Student: The target is a death domain-containing protein from Amphimedon queenslandica.

Target sequence: MKQKHVLSGDKELNLDAVTRIFGSSAHHYMLIGNGLGVRTADLMPIPGTADINSRYVFQRWFEANRNISWNTLIKLCDNYPDELGKAKSELLKYIGQSPDSASSDTQQLPN

Starting nanobody, numbered sequentially: QVQLQESGGGLVQAGGSLRLSCAASGSLSSIILAGWYRQAPGKEREFVATIRDSGRTYYADSVKGRFTISRDNAKNTVYLQMNSLKPEDTAVYYCAVVATDAERPSIRPRYWGQGTQVTVSS

Computed backbone of the complex, before any changes:
């Protein structure tokens, strides 16, 4: 039960979670959008609204429904360590917080 | 759904004042951002002013010092006080909000009003 953006592994991958995780990096929303392959040119750079634009970027990513996974976001952060290093830290903290709760311990038997 | 009703536009002489109002109603849980935009004939729609749920305000350089945005959260209404009006302020003024929809609380759609005409004569 791993591959829906509703719940995968330990934590649900959803719009509220990623918006929060990338909150400190919201001013990089154009870079995030380009890395996720979604449009940003129509998002107005109104002062004080980077968080709103960042949320639209993630909403478009979910709606495009391509490569929706935590691994995609980790790779994005790895491609931009200076800009998204704090976001990567928050992301890893979020997905590592509940190995006990809804964990999919998918230990396969040796055969 | 959220509905926006704008009022307060009209004809005014240069140097005069107008106050625009935008009342939000419908399936609204909270307004996160409210603002005014304008579009003059033959031009693209441009940002005028916004106000956040925190109360922080932002203005386009062309209106700073002359226009004041404010909000009344109890009435879900946002206002634009426009002073020292110039002919260059002539446009259709649009209210827009980003709000949490009570039916879809995880989504923050942007809603637009129909616009109100402001005409500033010389």
């Amino acid at each position: 039960m791993k591959q829906k953006h509703v719940l995968s592994g330990d934590k649900e991958l959803n719009l509220d979670a990623v918006t929060r995780i990338f909150g400190s990096s919201a001013h990089h929303y154009m870079l995030i959008g380009n890395g996720l392959g979604v449009r940003t040119a129509d998002l107005m750079p109104i002062p004080g609204t980077a968080d709103i634009n960042s949320r639209y970027v993630f909403q478009r990513w979910f709606e495009a429904n391509r490569n929706i996974s935590w691994n995609t976001l980790i790779k994005l952060c790895d491609n931009y360590p200076d800009e998204l290093g704090k976001a990567k830290s928050e992301l890893l903290k979020y997905i590592g917080q509940s190995p006990d709760s809804a964990s999919s311990d998918t230990q396969q038997l040796p055969n | 759904q959220v509905q926006l009703q704008e009022s307060g536009g009209g004809l005014v002489q240069a140097g005069g004042s107008l106050r625009l109002s935008c009342a939000a109603s419908g399936s609204l849980s909270s307004i996160i951002l409210a603002g005014w935009y304008r579009q003059a004939p033959g031009k693209e729609r441009e940002f005028v002013a916004t106000i956040r749920d925190s109360g922080r305000t932002y203005y386009a350089d062309s209106v700073k010092g002359r226009f004041t945005i404010s909000r009344d959260n109890a009435k879900n209404t946002v206002y634009l006080q426009m002073n020292s009006l110039k002919p260059e302020d002539t446009a259709v003024y649009y209210c827009a909000v980003v709000a949490t929809d009570a039916e879809r609380p995880s989504i923050r759609p942007r809603y637009w009003g129909q616009g109100t005409q402001v005409t500033v004569s010389s």

All structures and binding effects here are computed, not measured.

What does R110K in the binder's CDR3 do?

Tutor: Predicted binding is much weaker. Arg110 only grazes the target's Ile52 and Tyr56, yet with lysine the nanobody cannot be placed reliably on the target. Lysine keeps the charge, so arginine's shape or hydrogen-bonding ability may matter.

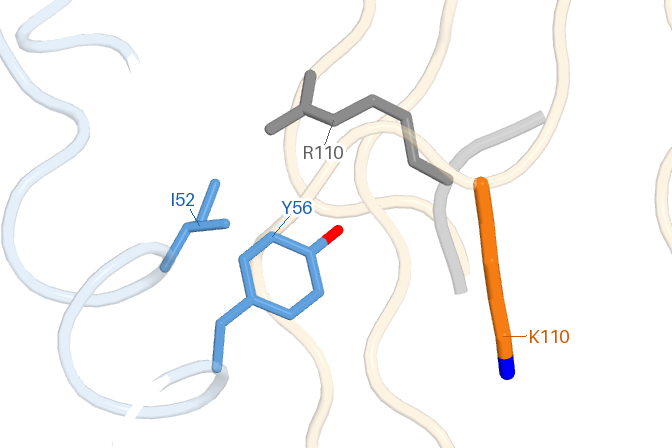
R110K, overlaid on the earlier pose, near target Ile52 and Tyr56, with the old side chain gray, the new one orange and target residues blue. The close-ups each come from a single predicted structure, whose polar contacts are dashed; the text follows the consensus of the predictions, so the two can differ.

Student: And Y58L/P109I/R110Y?

Tutor: This is predicted to impair binding severely. Tyr58 in CDR2 normally rests against the target's loop residues Pro47 and Gly48, while Pro109 in CDR3 brushes target Tyr56. The mutant's pose is uncertain, and the three substitutions cannot be judged separately.

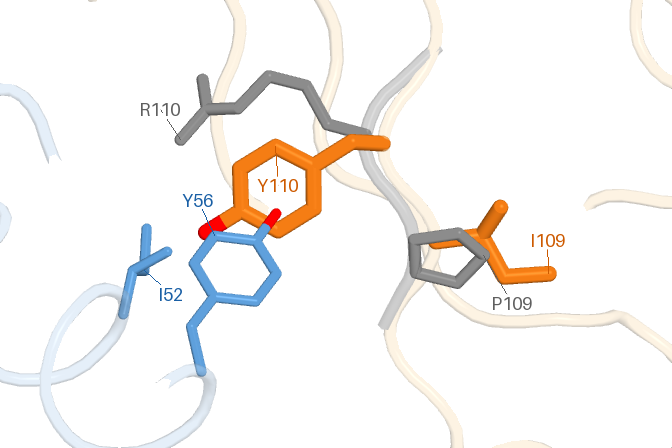
R110Y and P109I, overlaid on the earlier pose, near target Ile52 and Tyr56.

Student: What about L33F/Y58V/S106R?

Tutor: It is expected to be a weaker binder, with no dependable pose. Originally, Leu33 in CDR1 nestles against target Thr49 and Ile52, and the backbone of Ser106 in CDR3 hydrogen-bonds to target Arg55. Extra bulk at 33, the missing ring at 58 or a positive charge near that arginine could each contribute.

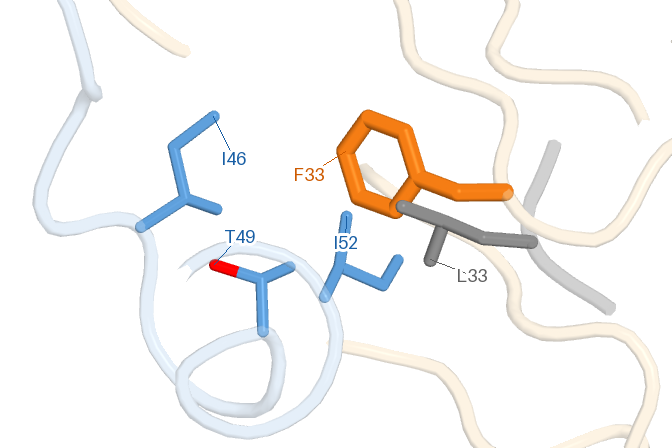
L33F beside target Ile46, Thr49 and Ile52.

Student: How does R110V fare?

Tutor: Predicted binding is far weaker, and the placement is again unreliable. Valine is short, branched and uncharged. Arg110's faint target contacts don't explain so large a loss; perhaps it helps hold CDR3 in shape.

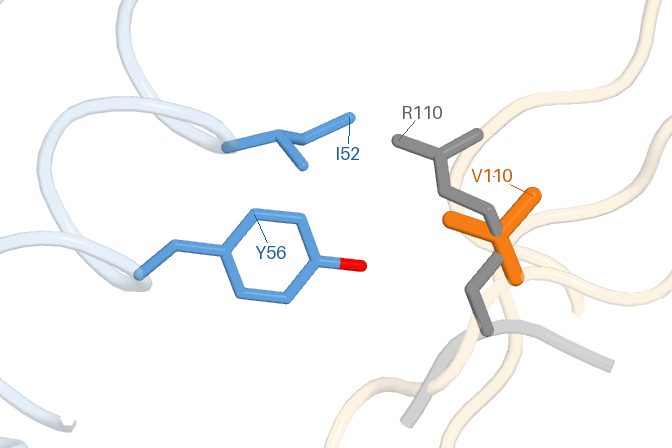
R110V near target Ile52 and Tyr56.

Student: What happens with R52N in CDR2?

Tutor: The mutant is expected to be a much weaker binder. The binder's Arg52 forms a salt bridge with target Asp51 and a hydrogen bond to the backbone of target Gly48. Asparagine is neutral and shorter, so it probably cannot replace that anchor, and no convincing complex emerges.

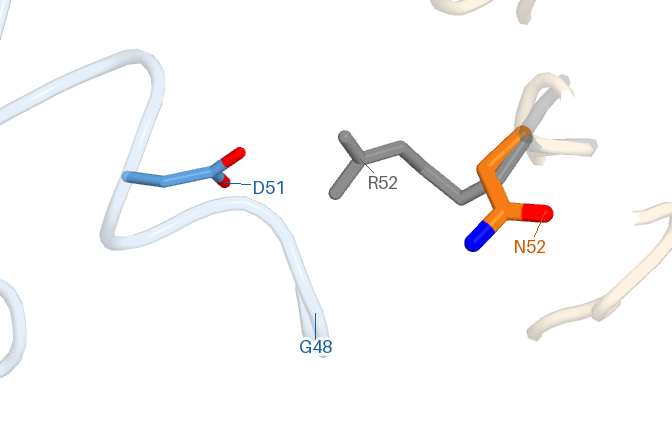
R52N, overlaid on the earlier pose, with target Gly48 and Asp51.

Student: And R52Y/Y58F/S106G?

Tutor: Together they are predicted to impair binding greatly, leaving the pose unresolved. Tyrosine cannot form the salt bridge to target Asp51, a plausible cause. However, phenylalanine also removes a hydroxyl and glycine may loosen CDR3.

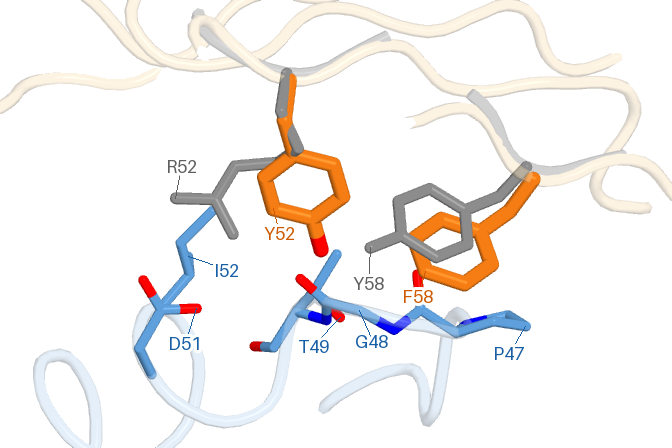
R52Y and Y58F, overlaid on the earlier pose, with target Pro47, Gly48 and Asp51.

Student: What does L33N/R108L/R110L give?

Tutor: Much weaker predicted binding, without a trustworthy pose. Arg108 in CDR3 lies against target Arg55, so leucine removes a potential repulsion. Any benefit is hidden in a mutant that also loses Arg110 and puts polar asparagine where Leu33 met target Thr49 and Ile52.

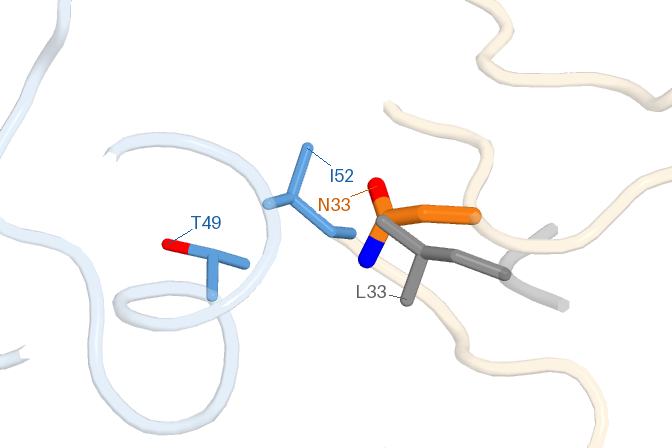
L33N beside target Thr49 and Ile52.

Student: How about Y58S/S106N/R110F?

Tutor: Predicted binding is again far weaker, and the new contacts are uncertain. Serine lacks the ring that covered target Pro47 and Gly48. Losing Arg110 could also suffice, judging by its single mutants, while Asn106's effect is unknown.

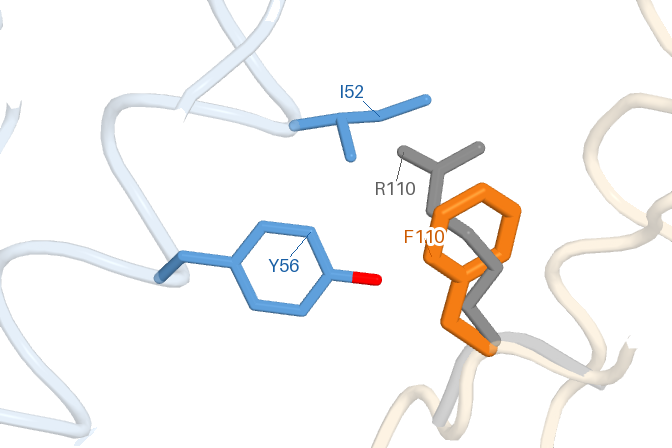
R110F, overlaid on the earlier pose, near target Ile52 and Tyr56.

Student: What about R52H?

Tutor: It is predicted to impair binding sharply, with no settled pose. Histidine can hydrogen-bond, but it is shorter than arginine and mostly neutral. As with asparagine, this suggests that target Asp51 and Gly48 call for a long, positive side chain.

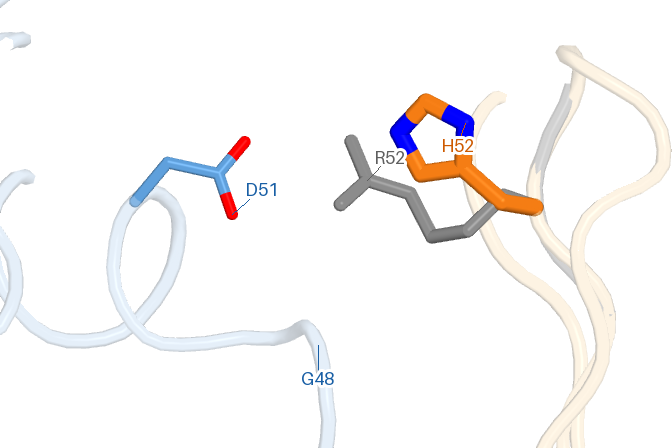
R52H, overlaid on the earlier pose, with target Gly48 and Asp51.

Student: And R108Y?

Tutor: Predicted binding is about the same. Tyrosine keeps the contact with target Arg55, removes the pairing of like charges and adds a backbone hydrogen bond to target Tyr56. An aromatic ring is evidently tolerated, but with no clear gain the starting sequence remains the working design.

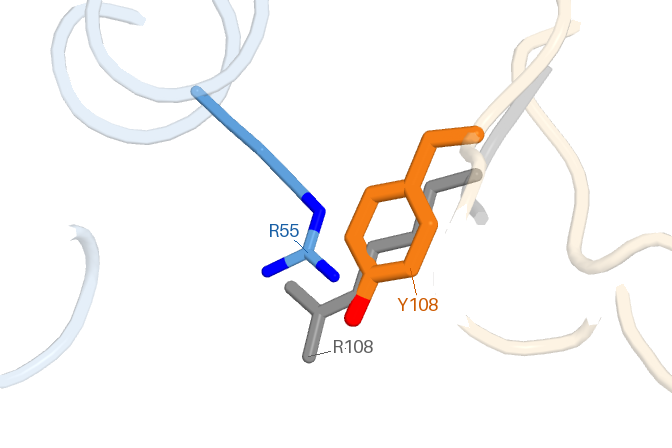
R108Y beside target Arg55.

Student: What comes of Y58H/S106R/R108P?

Tutor: It is expected to be a far weaker binder, and its position on the target is unclear. Histidine offers target Pro47 a smaller, more polar ring, Arg106 brings positive charge near target Arg55, and proline constrains the CDR3 backbone. Any of these might be responsible.

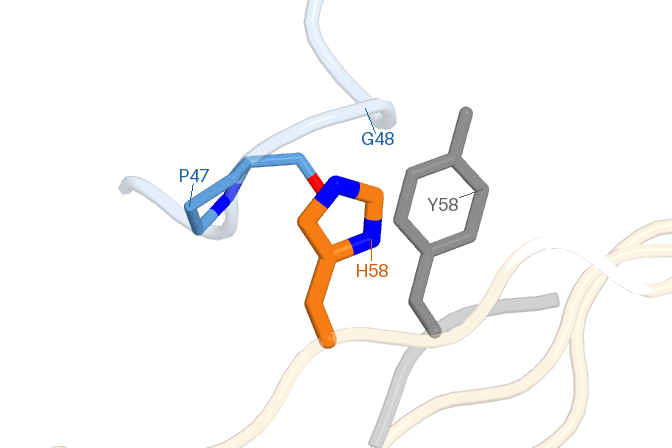
Y58H beside target Pro47 and Gly48.

Student: What does L33Y do?

Tutor: Predicted binding is weaker, and the pose becomes doubtful. Leucine fits against target Thr49 and Ile52, where a rigid, larger ring may not. That would also suit the earlier mutant containing phenylalanine here.

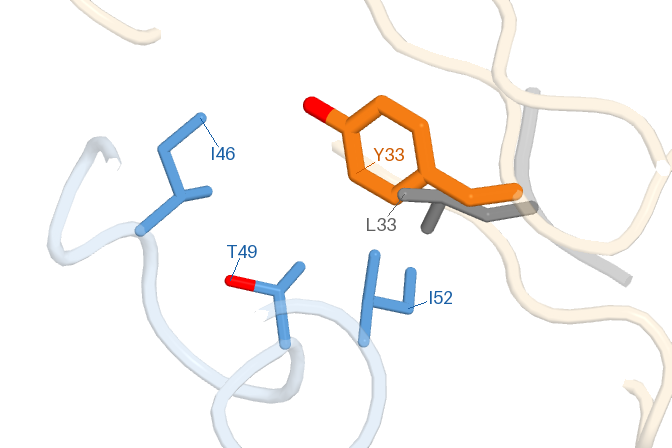
L33Y beside target Ile46, Thr49 and Ile52.

Student: And Y58W?

Tutor: Predicted binding is essentially unchanged. Tryptophan covers target Pro47 and Gly48 as tyrosine does, consistent with a broad ring suiting this loop. Elsewhere, binder Ile32 meets target Ile52, Pro105's backbone hydrogen-bonds to target Arg55, and Ser106 touches target Gln59. These extras bring no clear advantage, so the working design keeps Tyr58.

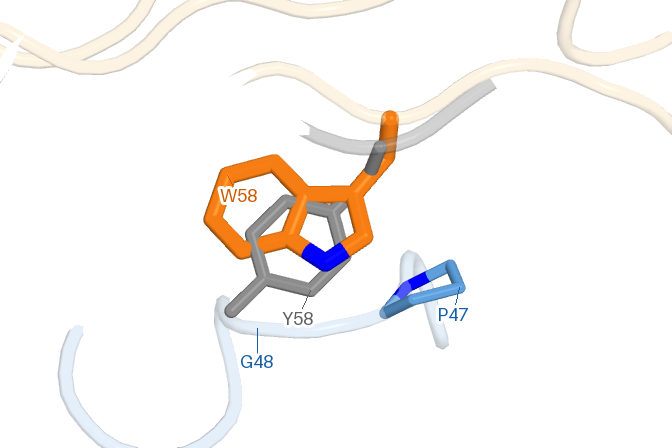
Y58W beside target Pro47 and Gly48.

Student: How does E103R in CDR3 fare?

Tutor: It is predicted to improve binding and joins the working design. Neither glutamate nor arginine contacts the target consistently, so direct contacts don't explain the gain. Reversing the charge may alter the loop's preferred shape or its longer-range electrostatics.

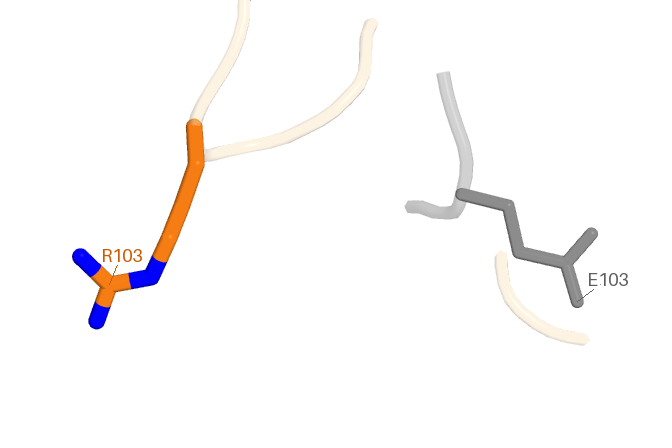
E103R, with the old binder overlaid on the new pose and no target residue close enough to draw.

Student: On that background, what about I32P/S106I/R110W?

Tutor: Predicted binding is much weaker, with no reliable placement. In the working design, Ile32 in CDR1 leans on target Ile52, Ser106 skims target Leu15, Arg55 and Gln59, and Arg110 skims target Met44 and Tyr56. Proline could distort CDR1, though losing Arg110 is another likely cause.

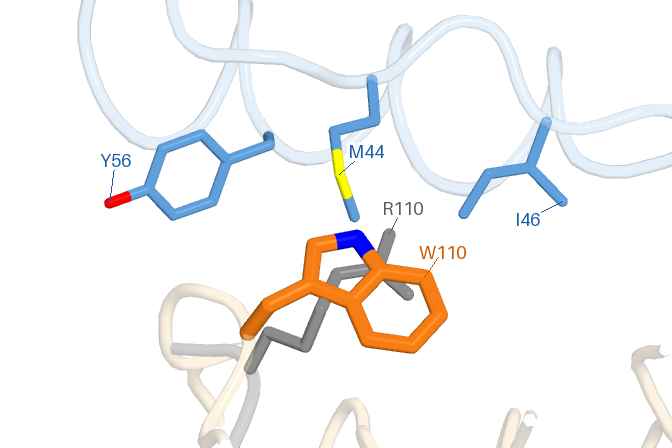
R110W near target Met44, Ile46 and Tyr56.

Student: And S106E/R108W/R110P?

Tutor: This is expected to be a much weaker binder. Arg108's backbone now hydrogen-bonds to target Tyr56, but the mutant's pose is too uncertain to show what survives. Glutamate might complement target Arg55 and tryptophan might lie against it, but neither can be judged while proline replaces Arg110.

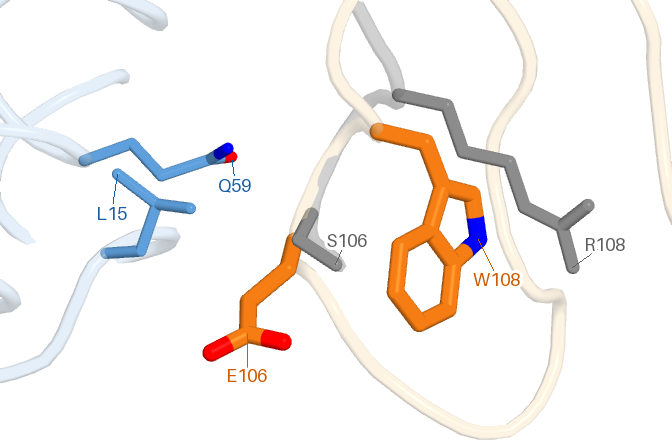
S106E and R108W with target Leu15 and Gln59.

Student: What happens with A102P/R108W/P109V?

Tutor: Predicted binding is much stronger, and all three enter the working design. In place of Arg108's backbone bond to target Tyr56, Trp108 makes one to Gln59 and lies against Ile52 and Arg55 on the target's helix. An indole suits such a site, offering hydrophobic surface to isoleucine and an aromatic face to arginine.

Val109 only brushes target Tyr56, as proline did, and position 102 has no consistent target contact either way. Binder Val98 also gains contact with target Ile52, and Ile107 with target Gln59. Moving a proline may reshape CDR3 to allow this, but no single substitution can take the credit.

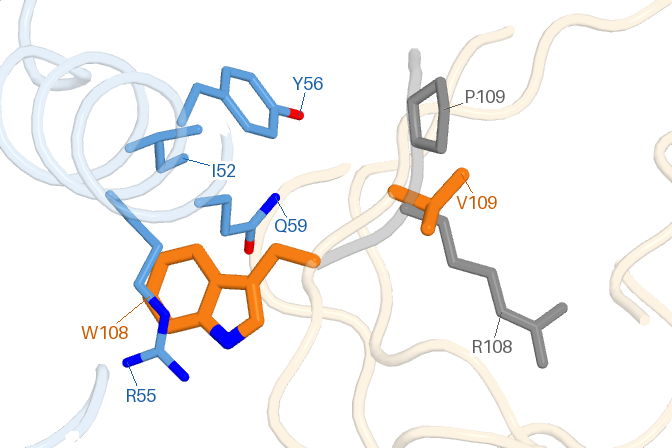
R108W and P109V with target Ile52, Arg55, Tyr56 and Gln59.

Student: And R52K/Y58K/S106N?

Tutor: These are predicted to impair binding greatly, so none is kept. Lys52 preserves the bonds to target Asp51 and Gly48, and Asn106 keeps the backbone bond to target Arg55 that serine makes in the working design. Lys58 still touches target Pro47 but loses Gly48, and binder Ile32 loses target Ile52. Poorer packing may explain the drop, though the substitutions are not isolated.

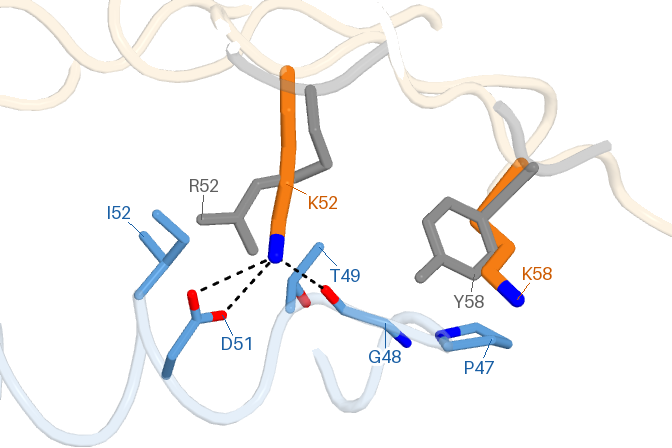
R52K and Y58K with target Pro47, Gly48, Asp51 and Ile52.

Student: Which design comes out best overall?

Tutor: The one carrying A102P/E103R/R108W/P109V. It is expected to be a much stronger binder than the start, and its interface is modelled with confidence.

Final sequence: QVQLQESGGGLVQAGGSLRLSCAASGSLSSIILAGWYRQAPGKEREFVATIRDSGRTYYADSVKGRFTISRDNAKNTVYLQMNSLKPEDTAVYYCAVVATDPRRPSIWVRYWGQGTQVTVSS

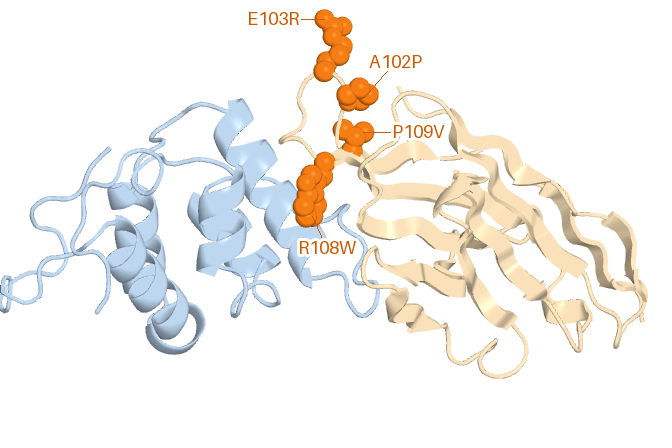
The final complex, with the target pale blue, the binder pale orange and side chains that differ from the start as orange spheres.

Student: What does this target want from a binder?

Tutor: The predictions favor aromatic rings along the target's loop: framework Tyr37 against Met44 and Ile46, framework Phe47 against Ile46 and Pro47, and tyrosine or tryptophan at binder position 58 over Pro47 and Gly48. The two framework residues are never varied, so only their contacts support them. Binder position 52 needs a long, positive side chain for target Asp51 and Gly48, with arginine best supported.

On the helix, they favor surrounding target Ile52 with the binder's hydrophobic Ile32, Leu33, Val98 and Trp108. Binder Ser106 and Trp108 add backbone hydrogen bonds to target Arg55 and Gln59, and Ile107 rests on Gln59. Keep Arg103, and carry Pro102, Trp108 and Val109 as a set.

The predictions argue against short or neutral residues at binder position 52, aromatic bulk at 33 and, less conclusively, giving up the broad ring at 58. They also argue against replacing Arg110: despite its slight contact with the target, every mutant lacking it is predicted to bind far more weakly.